How does an antibody grip a helical surface where positive charges and polar amides sit among small, greasy side chains? Charges need partners, buried amides need hydrogen bonds, and nonpolar patches need a close fit. That was the problem posed by this TerB family tellurite resistance protein from Cytophagales.

The target sequence was: MKFENRDIFEQIGTLFYAIAAEQHVKPLEVAELKMLISRDWLPRNLDQTKSFVSDETHFILTTLDTLQAAETPARAAFNQFVGFYKLHPEVFTSDLTQRILDTARDITRIFRADNPLDNANLVALKALFSPENVNS

The starting antibody Fv was: VH: QVQLQQWGAGLLKPSETLSLTCGVYGEFDDGYNWSWVRQPPGKRLEWIGEINHSGQTLYHPSLKSRVTISLDMSKNQFSLNLTSVTAADTAVYFCARTDWGPLGGSEPWGQGTLVTVSS VL: DIQMTQSPSFVSASVGDRVTITCRASQGISKLLAWYQQKPGKAPKLVIYAASNLQSGVPSRFSGSGSGTEFTLTISSLQPEDFATYYCQHLYRYSSFGQGTKLEIK

Co-folded model of the target and the binder:
């Protein structure tokens, strides 16, 4: 059975939360994280005079609120995403995984002040999302 | 530092249900996955499945119809049930902690339980 | 379903020797591979994770390499405590282990 877009993009939101929440100097600023994600996932041809959020982006953003409210540990959120990916790798196209990686790198650079090349979560995601392992 | 200790019945008759429990002792972090692996005598290790903190399970397809892994957060324990056993299920059964944080692998492991299915 | 094939199945070697064990995956698994050491009657011990990372407490004479479908475990100077059976394990989707490589003293 095919998954709903909501299920998939909630898991992507879980991953972005995990990356942002991991071992940073100050409390996670979910509003700032939402703005970064909205920018990265905004449809390209939208009217610049309007604030517009796709259904997919909405599912990501509401998941951040839920996980923050629950004070979900970053490691638990990361492992939840990995579990979903391992169960359903076929729903992640190479374009989607590249988009996820691009945003994950931005979150790491902006929110954690870490070198993305040395971040353990990014290394794991790159291994999971390697081109030889991903369906076209 | 974490240690795993496992227990359960080691001798079963065909068609019975195998039931093993693994206790997690020491520093507990609910961000890990919890796995079961078995080893038939003289053969390779066989991964059975895993469970995460939210109760999400992943089972090897060859066992999926007969296996249940459960997690009891209040007791820091997880369990394995394997129904309708046959002689092919005779093995040493191990529990293990799996870390997906950096890139996987299982450490530590329980001490192992020999389960024998007799005729 | 991903099949893991180890070679050789058996190694006879002397203390001080350099030993290389190979693991091949039937399809690409990137770096999602672990190596374990198992002695008779004991649980496996994690040696290498993510194809090339040395587990804490494992001697530096152990090293791993590879990506995709071909992986190696190398022991640079064999010690008496290294005689054991070695298994590779992939962690991509469902997990499975290689058939093992038994390393015995010559």
């Amino acid at each position: 059975m095919k998954f709903e877009n909501r299920d998939i993009f909630e898991q992507i939101g879980t991953l972005f939360y995990a990356i942002a929440a991991e071992q940073h100097v100050k409390p996670l600023e979910v509003a700032e994280l939402k703005m970064l994600i909205s920018r990265d996932w905004l449809p390209r041809n939208l009217d610049q005079t309007k604030s517009f959020v796709s259904d997919e982006t909405h599912f990501i953003l509401t998941t951040l609120d839920t996980l923050q409210a629950a004070e979900t540990p970053a490691r638990a959120a990361f492992n939840q995403f990995v579990g979903f990916y391992k169960l359903h790798p076929e729903v992640f196209t190479s374009d989607l995984t590249q988009r996820i990686l691009d945003t994950a790198r931005d979150i790491t650079r902006i929110f954690r002040a870490d070198n993305p090349l040395d971040n353990a979560n990014l290394v794991a995601l790159k291994a999971l999302f390697s081109p030889e392992n991903v369906n076209s | 530092q974490v240690q795993l200790q496992q227990w359960g019945a080691g001798l079963l008759k065909p068609s019975e249900t195998l039931s093993l429990t693994c206790g997690v002792y020491g520093e507990f972090d609910d961000g890990y996955n919890w796995s079961w692996v078995r080893q038939p005598p003289g053969k390779r290790l066989e991964w059975i499945g895993e469970i995460n903190h939210s109760g999400q399970t992943l089972y090897h397809p060859s066992l999926k119809s007969r296996v249940t892994i459960s997690l009891d957060m209040s007791k820091n324990q997880f369990s394995l049930n394997l129904t309708s056993v046959t002689a092919a299920d005779t093995a040493v059964y191990f529990c293990a902690r799996t870390d997906w944080g950096p890139l996987g692998g299982s450490e530590p492991w329980g001490q192992g339980t020999l389960v024998t299915v007799s005729s | 379903d991903i099949q893991m094939t180890q070679s050789p199945s058996f190694v006879s070697a002397s203390v001080g020797d350099r030993v290389t064990i190979t693991c091949r995956a039937s399809q690409g698994i990137s770096k999602l591979l672990a190596w374990y050491q198992q002695k008779p009657g004991k649980a496996p011990k994690l040696v290498i994770y993510a194809a090339s990372n040395l587990q804490s407490g494992v001697p530096s004479r152990f090293s791993g390499s590879g990506s995709g479908t071909e992986f190696t475990l190398t022991i640079s100077s064999l010690q008496p405590e290294d005689f054991a059976t070695y298994y590779c394990q992939h962690l991509y989707r469902y997990s499975s282990f290689g058939q093992g490589t038994k390393l015995e003293i010559k």

Numbering runs sequentially along each chain, with antibody residues marked VH or VL. All structures and binding effects here were computed, and none was tested experimentally. Each design was compared with the parent sequence, meaning the best so far.

## Design 1

Taken alone, VL leucine 32 to glutamine was predicted to bind far less tightly than the parent sequence. This CDR-L1 leucine had rested against target Ala127, and the mutant yielded no reliable complex. An alanine methyl offers an amide no hydrogen bond, which may explain the loss.

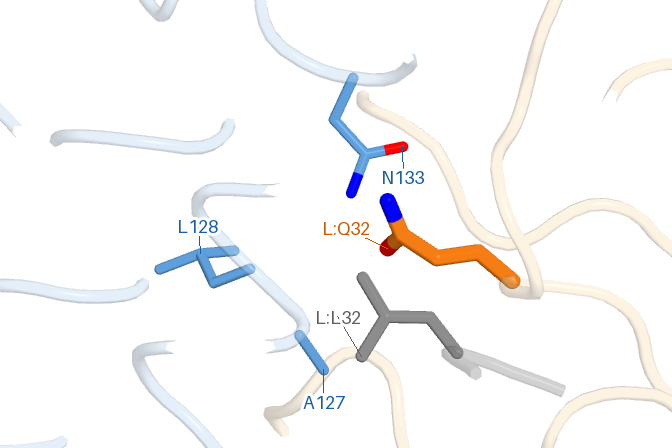
VL leucine 32 to glutamine near target Ala127, Leu128 and Asn133, with the old side chain gray, the new one orange and target residues blue. Here and below, any dashes link polar atoms that lie close in one sampled model; the description keeps to bonds found in a majority of the models.

## Design 2

VL isoleucine 29 to asparagine honestly looked like a big step backward in predicted binding. The isoleucine had no consistent target contact, yet the mutant could not be placed confidently. Perhaps a nonpolar residue here supported CDR-L1 from within.

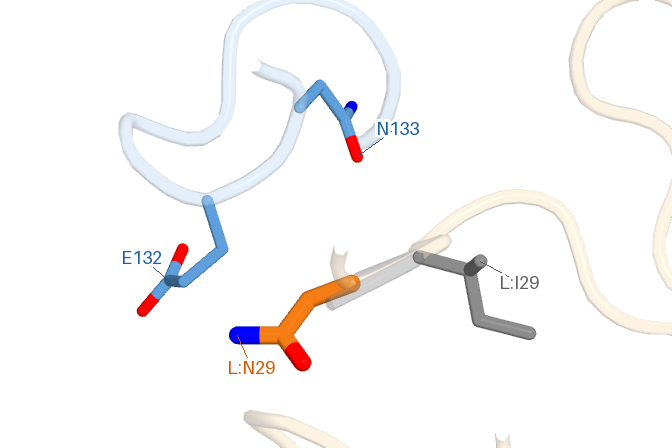
VL isoleucine 29 to asparagine, with target Glu132 and Asn133.

## Design 3

With VH tryptophan 100 to glycine and VL isoleucine 29 to valine, the modelled interaction gained greatly in strength. The CDR-H3 tryptophan had leaned on target Asn79, whereas glycine only grazed Asn79 and Val82. VL Val29 still made no steady contact, and VH Asp30 newly met target Ala76. Shedding bulk may have let the loops settle, but neither mutation was tested alone. This became the parent sequence.

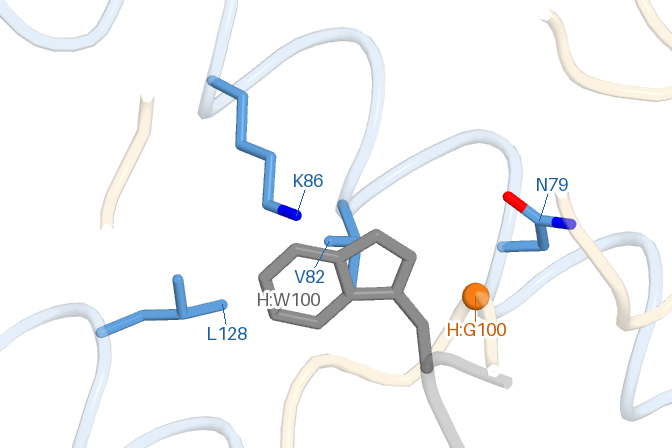
VH tryptophan 100 to glycine, with target Asn79, Val82, Lys86 and Leu128.

## Design 4

VH asparagine 52 to aspartate with VL tyrosine 92 to glutamate was expected to bind far less tightly. VH position 52 went from brushing target Asn79, Gln80 and Gly83 to brushing only Gln80, and VL position 92 lost its light touch on Ala127 and Leu128. The salt bridge from VH Glu50 to target Lys86 vanished too. Two carboxylates without partners were plausibly costly.

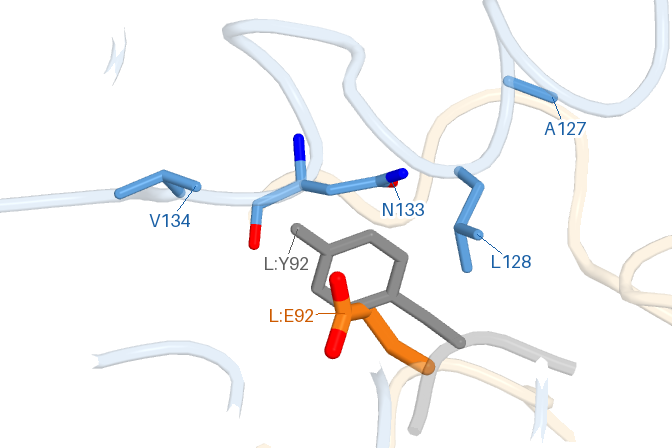
VL tyrosine 92 to glutamate, with target Ala127, Leu128, Asn133 and Val134.

## Design 5

VH asparagine 52 to phenylalanine looked like a step backward in the prediction. The ring settled on target Gly83, but VH Gln56 lost its contact there and VH Glu50 lost Lys86. A new salt bridge from VL Arg93 to target Glu90 evidently did not compensate. Neutral, compact asparagine seemed to suit its CDR-H2 neighbours better.

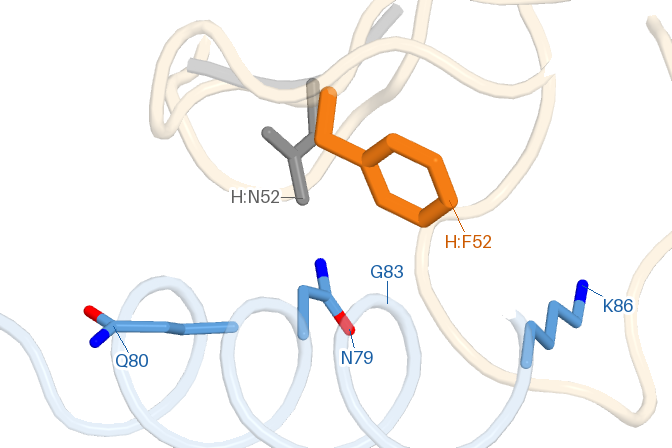
VH asparagine 52 to phenylalanine, with target Asn79, Gln80, Gly83 and Lys86.

## Design 6

With VH leucine 58 to tyrosine and VH glycine 100 to alanine, the computed interaction weakened sharply. The leucine had lain against target Lys86 and the glycine beside Asn79 and Val82. No credible complex emerged, and either enlargement might have crowded that helix.

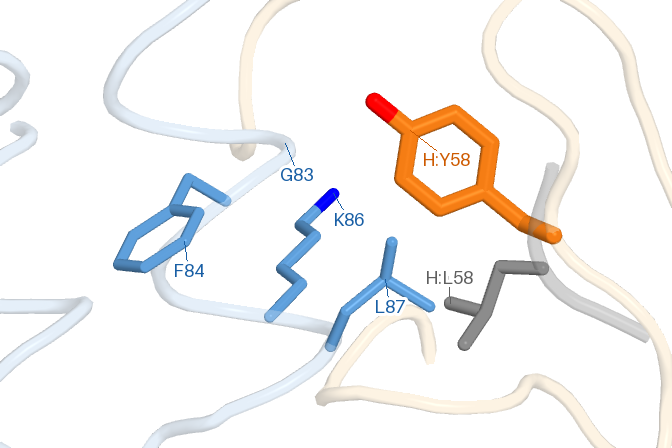
VH leucine 58 to tyrosine, with target Gly83, Phe84, Lys86 and Leu87.

## Design 7

On its own, VH glycine 31 to asparagine was predicted to bind much less tightly. It kept its backbone hydrogen bond to target Asn79, adding contact with Arg75 and a hydrogen bond to the Ala76 backbone. However, the contacts of VH Asp30 with Ala76, VH Glu50 with Lys86 and VH Leu103 with Val123 disappeared. The local gain may have shifted the whole antibody.

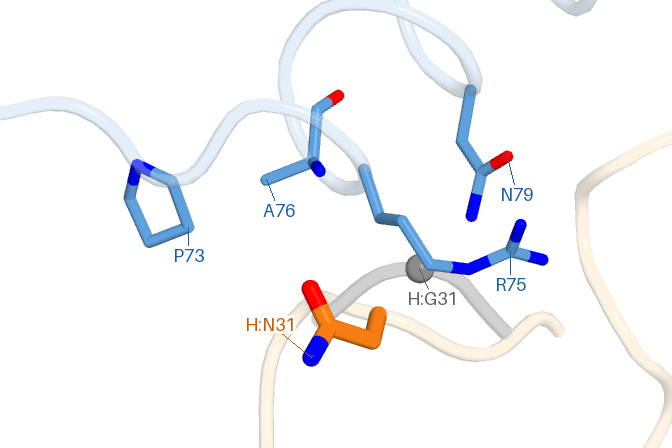
VH glycine 31 to asparagine, with target Pro73, Arg75, Ala76 and Asn79.

## Design 8

VH serine 54 to aspartate with VL arginine 93 to tyrosine looked like a major setback for modelled binding. The serine had hydrogen-bonded to target Gln80, while the arginine bonded to the backbone of Lys86 and Leu87 and lay against Pro89. The mutant found no dependable placement, perhaps because both mutations disturbed hydrogen-bond donors.

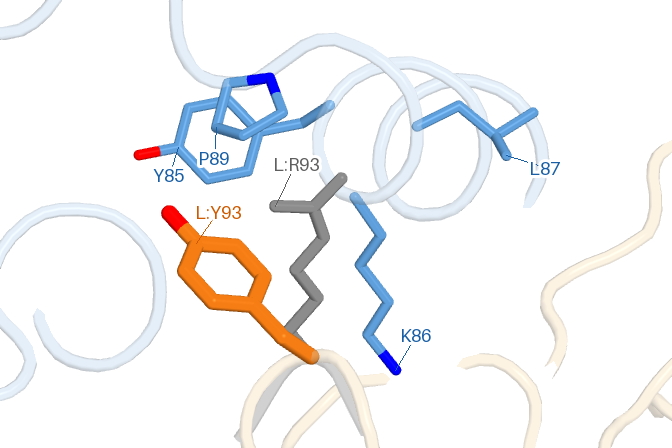
VL arginine 93 to tyrosine, with target Tyr85, Lys86, Leu87 and Pro89.

## Design 9

The predicted interaction lost much of its strength with VL leucine 32 to proline. Leucine's contact with target Ala127 gave way to an uncertain complex. Proline is largely nonpolar, but it lacks leucine's reach and constrains the backbone, so greasiness alone was apparently insufficient.

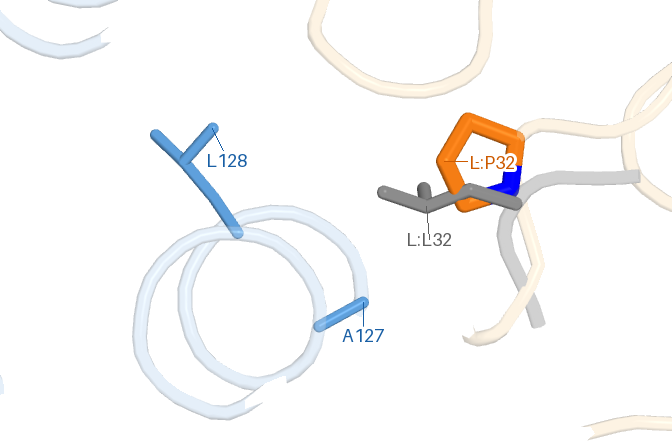
VL leucine 32 to proline, with target Ala127 and Leu128.

## Design 10

Together, VH glycine 100 to valine and VL valine 29 to glutamine were expected to bind far more weakly. No trustworthy arrangement emerged. Branched bulk beside target Asn79 and Val82 could have been responsible, as could another amide at VL position 29, which had no steady target contact.

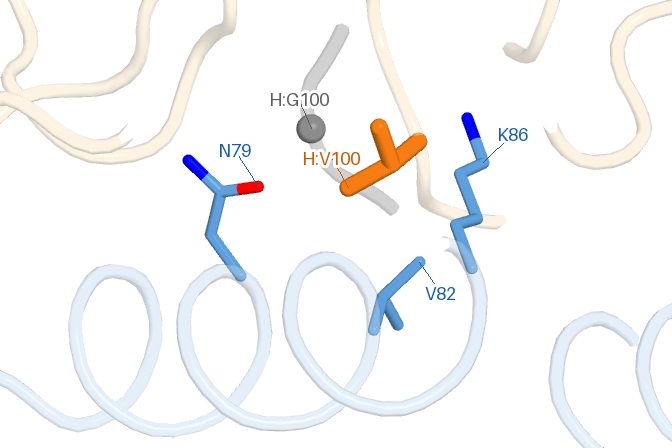
VH glycine 100 to valine, with target Asn79, Val82 and Lys86.

## Design 11

VH tyrosine 32 to phenylalanine with VH glycine 100 to alanine looked, in the models, like a long step backward. Both parent residues had met target Asn79, and the mutant gave no convincing complex. The tyrosine had bonded through its backbone, so losing the hydroxyl was no obvious explanation. Suspicion fell on the alanine, without proof.

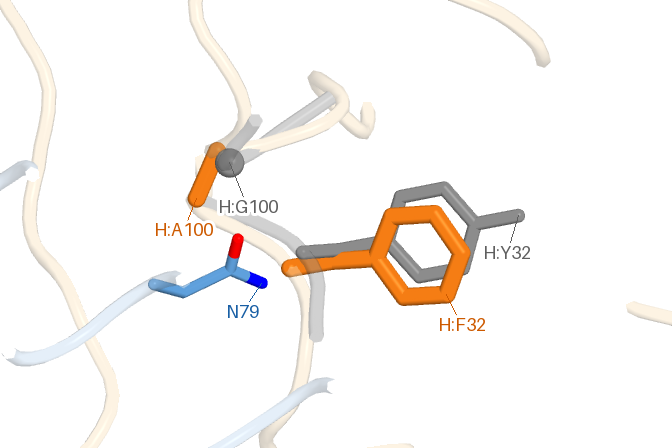
VH glycine 100 to alanine and VH tyrosine 32 to phenylalanine, with target Asn79.

## Design 12

With VH glycine 31 to proline and VH leucine 103 to alanine, the computed interaction lost considerable strength. The glycine backbone had bonded to target Asn79, and the leucine had covered Val123 and Ala124. The mutant's position was unresolved. Proline restricts backbone shape and alanine shortens a nonpolar contact, so either could have hurt.

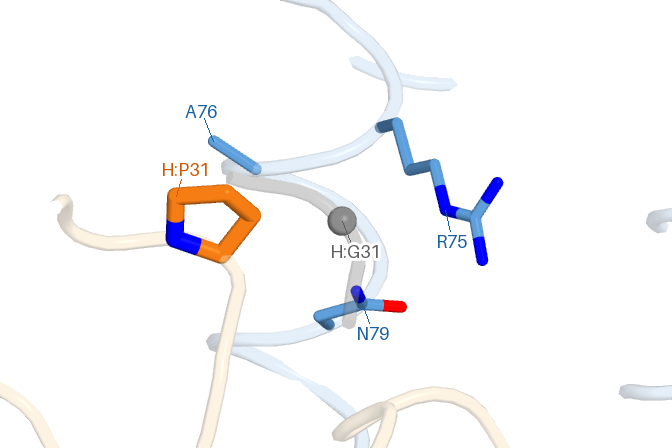
VH glycine 31 to proline, with target Arg75, Ala76 and Asn79.

## Design 13

By itself, VL arginine 93 to glycine was predicted to bind far less tightly. Glycine merely skimmed target Lys86, giving up the hydrogen bonds to the Lys86 and Leu87 backbone and the contact with Pro89. This suggested that CDR-L3 needed a long donor to reach the carbonyls at the helix end.

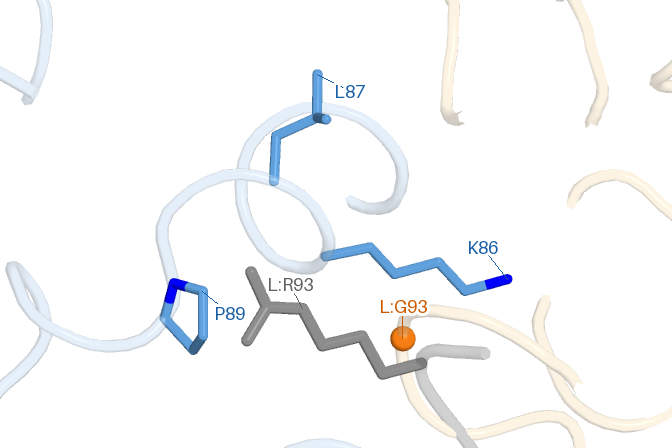
VL arginine 93 to glycine, with target Lys86, Leu87 and Pro89.

## Design 14

VH aspartate 30 to glutamate with VL tyrosine 92 to glutamine looked like a loss in predicted affinity. The aspartate had touched target Ala76 and bonded through its backbone to Asn79, while glutamate only brushed Pro73 and Ala76. The glutamine grazed Leu128 but lost Ala127, and the VH Glu50 salt bridge broke again. Preserving charge apparently did not guarantee fit, though the mutations were not separated.

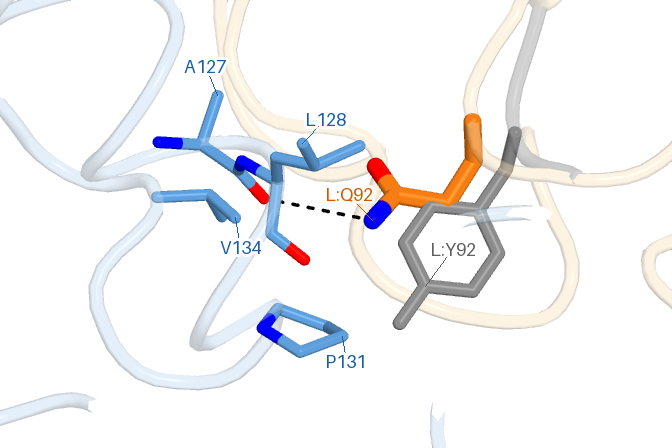
VL tyrosine 92 to glutamine, with target Ala127, Leu128, Pro131 and Val134.

## Design 15

The modelled interaction lost strength with VL leucine 32 to aspartate. Contact with target Ala127 disappeared, as did the VH Glu50 salt bridge and the VH Leu103 contact with Val123. New hydrogen bonds, from VL Leu91 to target Lys86 and from VL Tyr92 to the Leu128 backbone, may have softened the cost of putting charge by a nonpolar patch.

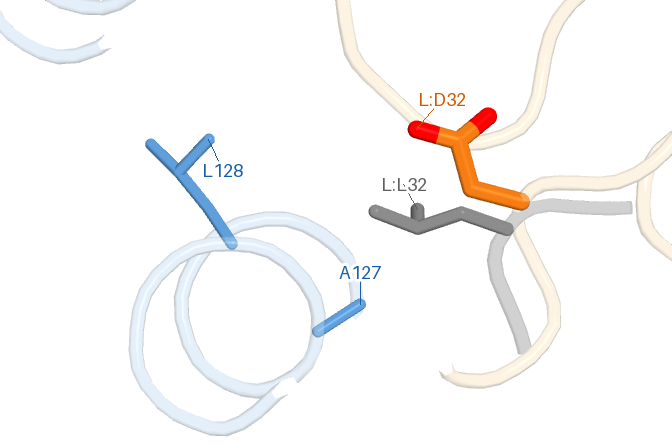
VL leucine 32 to aspartate, with target Ala127 and Leu128.

## Design 16

VH glutamine 56 to glutamate with VL leucine 32 to asparagine was expected to bind much more weakly. The glutamine had lain against target Gly83 and Leu87, and the leucine against Ala127. No secure placement was found, consistent with both patches disfavouring added polarity, although one mutation might have sufficed.

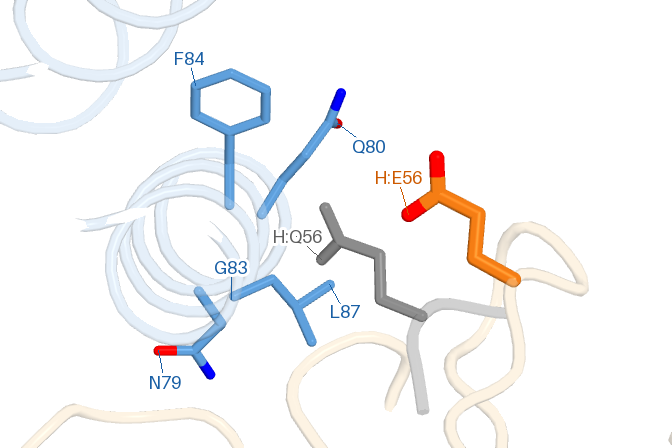
VH glutamine 56 to glutamate, with target Asn79, Gln80, Gly83, Phe84 and Leu87.

## Design 17

VL lysine 31 to isoleucine honestly looked like an improvement in predicted binding. The lysine had made no lasting contact, whereas isoleucine nestled against target Val134, plausibly extending the nonpolar interface. VH Gln56 traded Leu87 for contact with Gln80 and a hydrogen bond to its backbone, while VH Leu58 picked up Leu87. This mutation was kept.

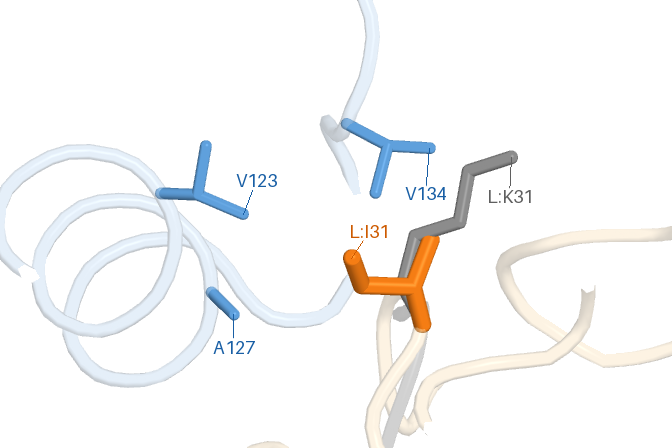
VL lysine 31 to isoleucine, with target Val123, Ala127 and Val134.

## What the target asked for

The best design carried VH tryptophan 100 to glycine, VL isoleucine 29 to valine and VL lysine 31 to isoleucine. It was predicted to bind far better than the start, with a confidently modelled interface.

Its sequence was: VH: QVQLQQWGAGLLKPSETLSLTCGVYGEFDDGYNWSWVRQPPGKRLEWIGEINHSGQTLYHPSLKSRVTISLDMSKNQFSLNLTSVTAADTAVYFCARTDGGPLGGSEPWGQGTLVTVSS VL: DIQMTQSPSFVSASVGDRVTITCRASQGVSILLAWYQQKPGKAPKLVIYAASNLQSGVPSRFSGSGSGTEFTLTISSLQPEDFATYYCQHLYRYSSFGQGTKLEIK

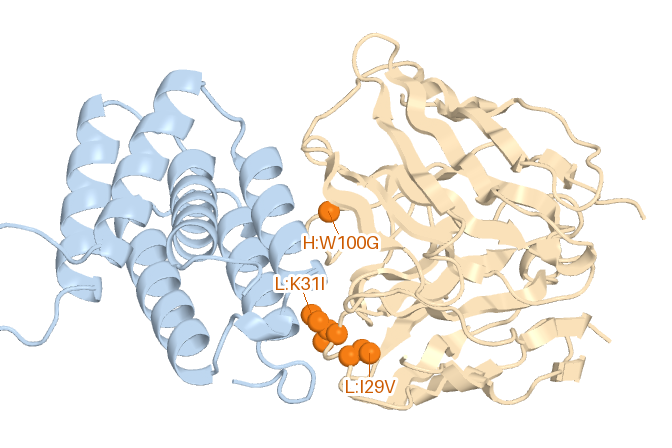
The whole final complex, with the target pale blue, the antibody pale orange and side chains differing from the start as orange spheres.

The predictions favoured acids facing the target's positive charges: VH Asp29 and Asp99 at Arg75, and VH Glu50 at Lys86, a bridge lost in several weaker designs. They favoured hydrogen bonds from VH residues 31 to 33 to target Asn79, and the long donor VL Arg93 at the Lys86 backbone.

Nonpolar side chains carried much of the rest: VH Leu58 on target Lys86 and Leu87, VH Pro102 on Val82 and Leu128, VH Leu103 on Val123 and Ala124, VL Ile31 on Val134, VL Leu32 on Ala127, and the VL Tyr92 ring on Leu128 and Pro131.

The models argued against polar residues or proline at VL 32, an amide at VL 29, and added bulk at VH 31 or 52. They also leaned toward glycine at VH 100, though that position was never varied alone. Above all, they favoured new contacts that left the existing anchors in place.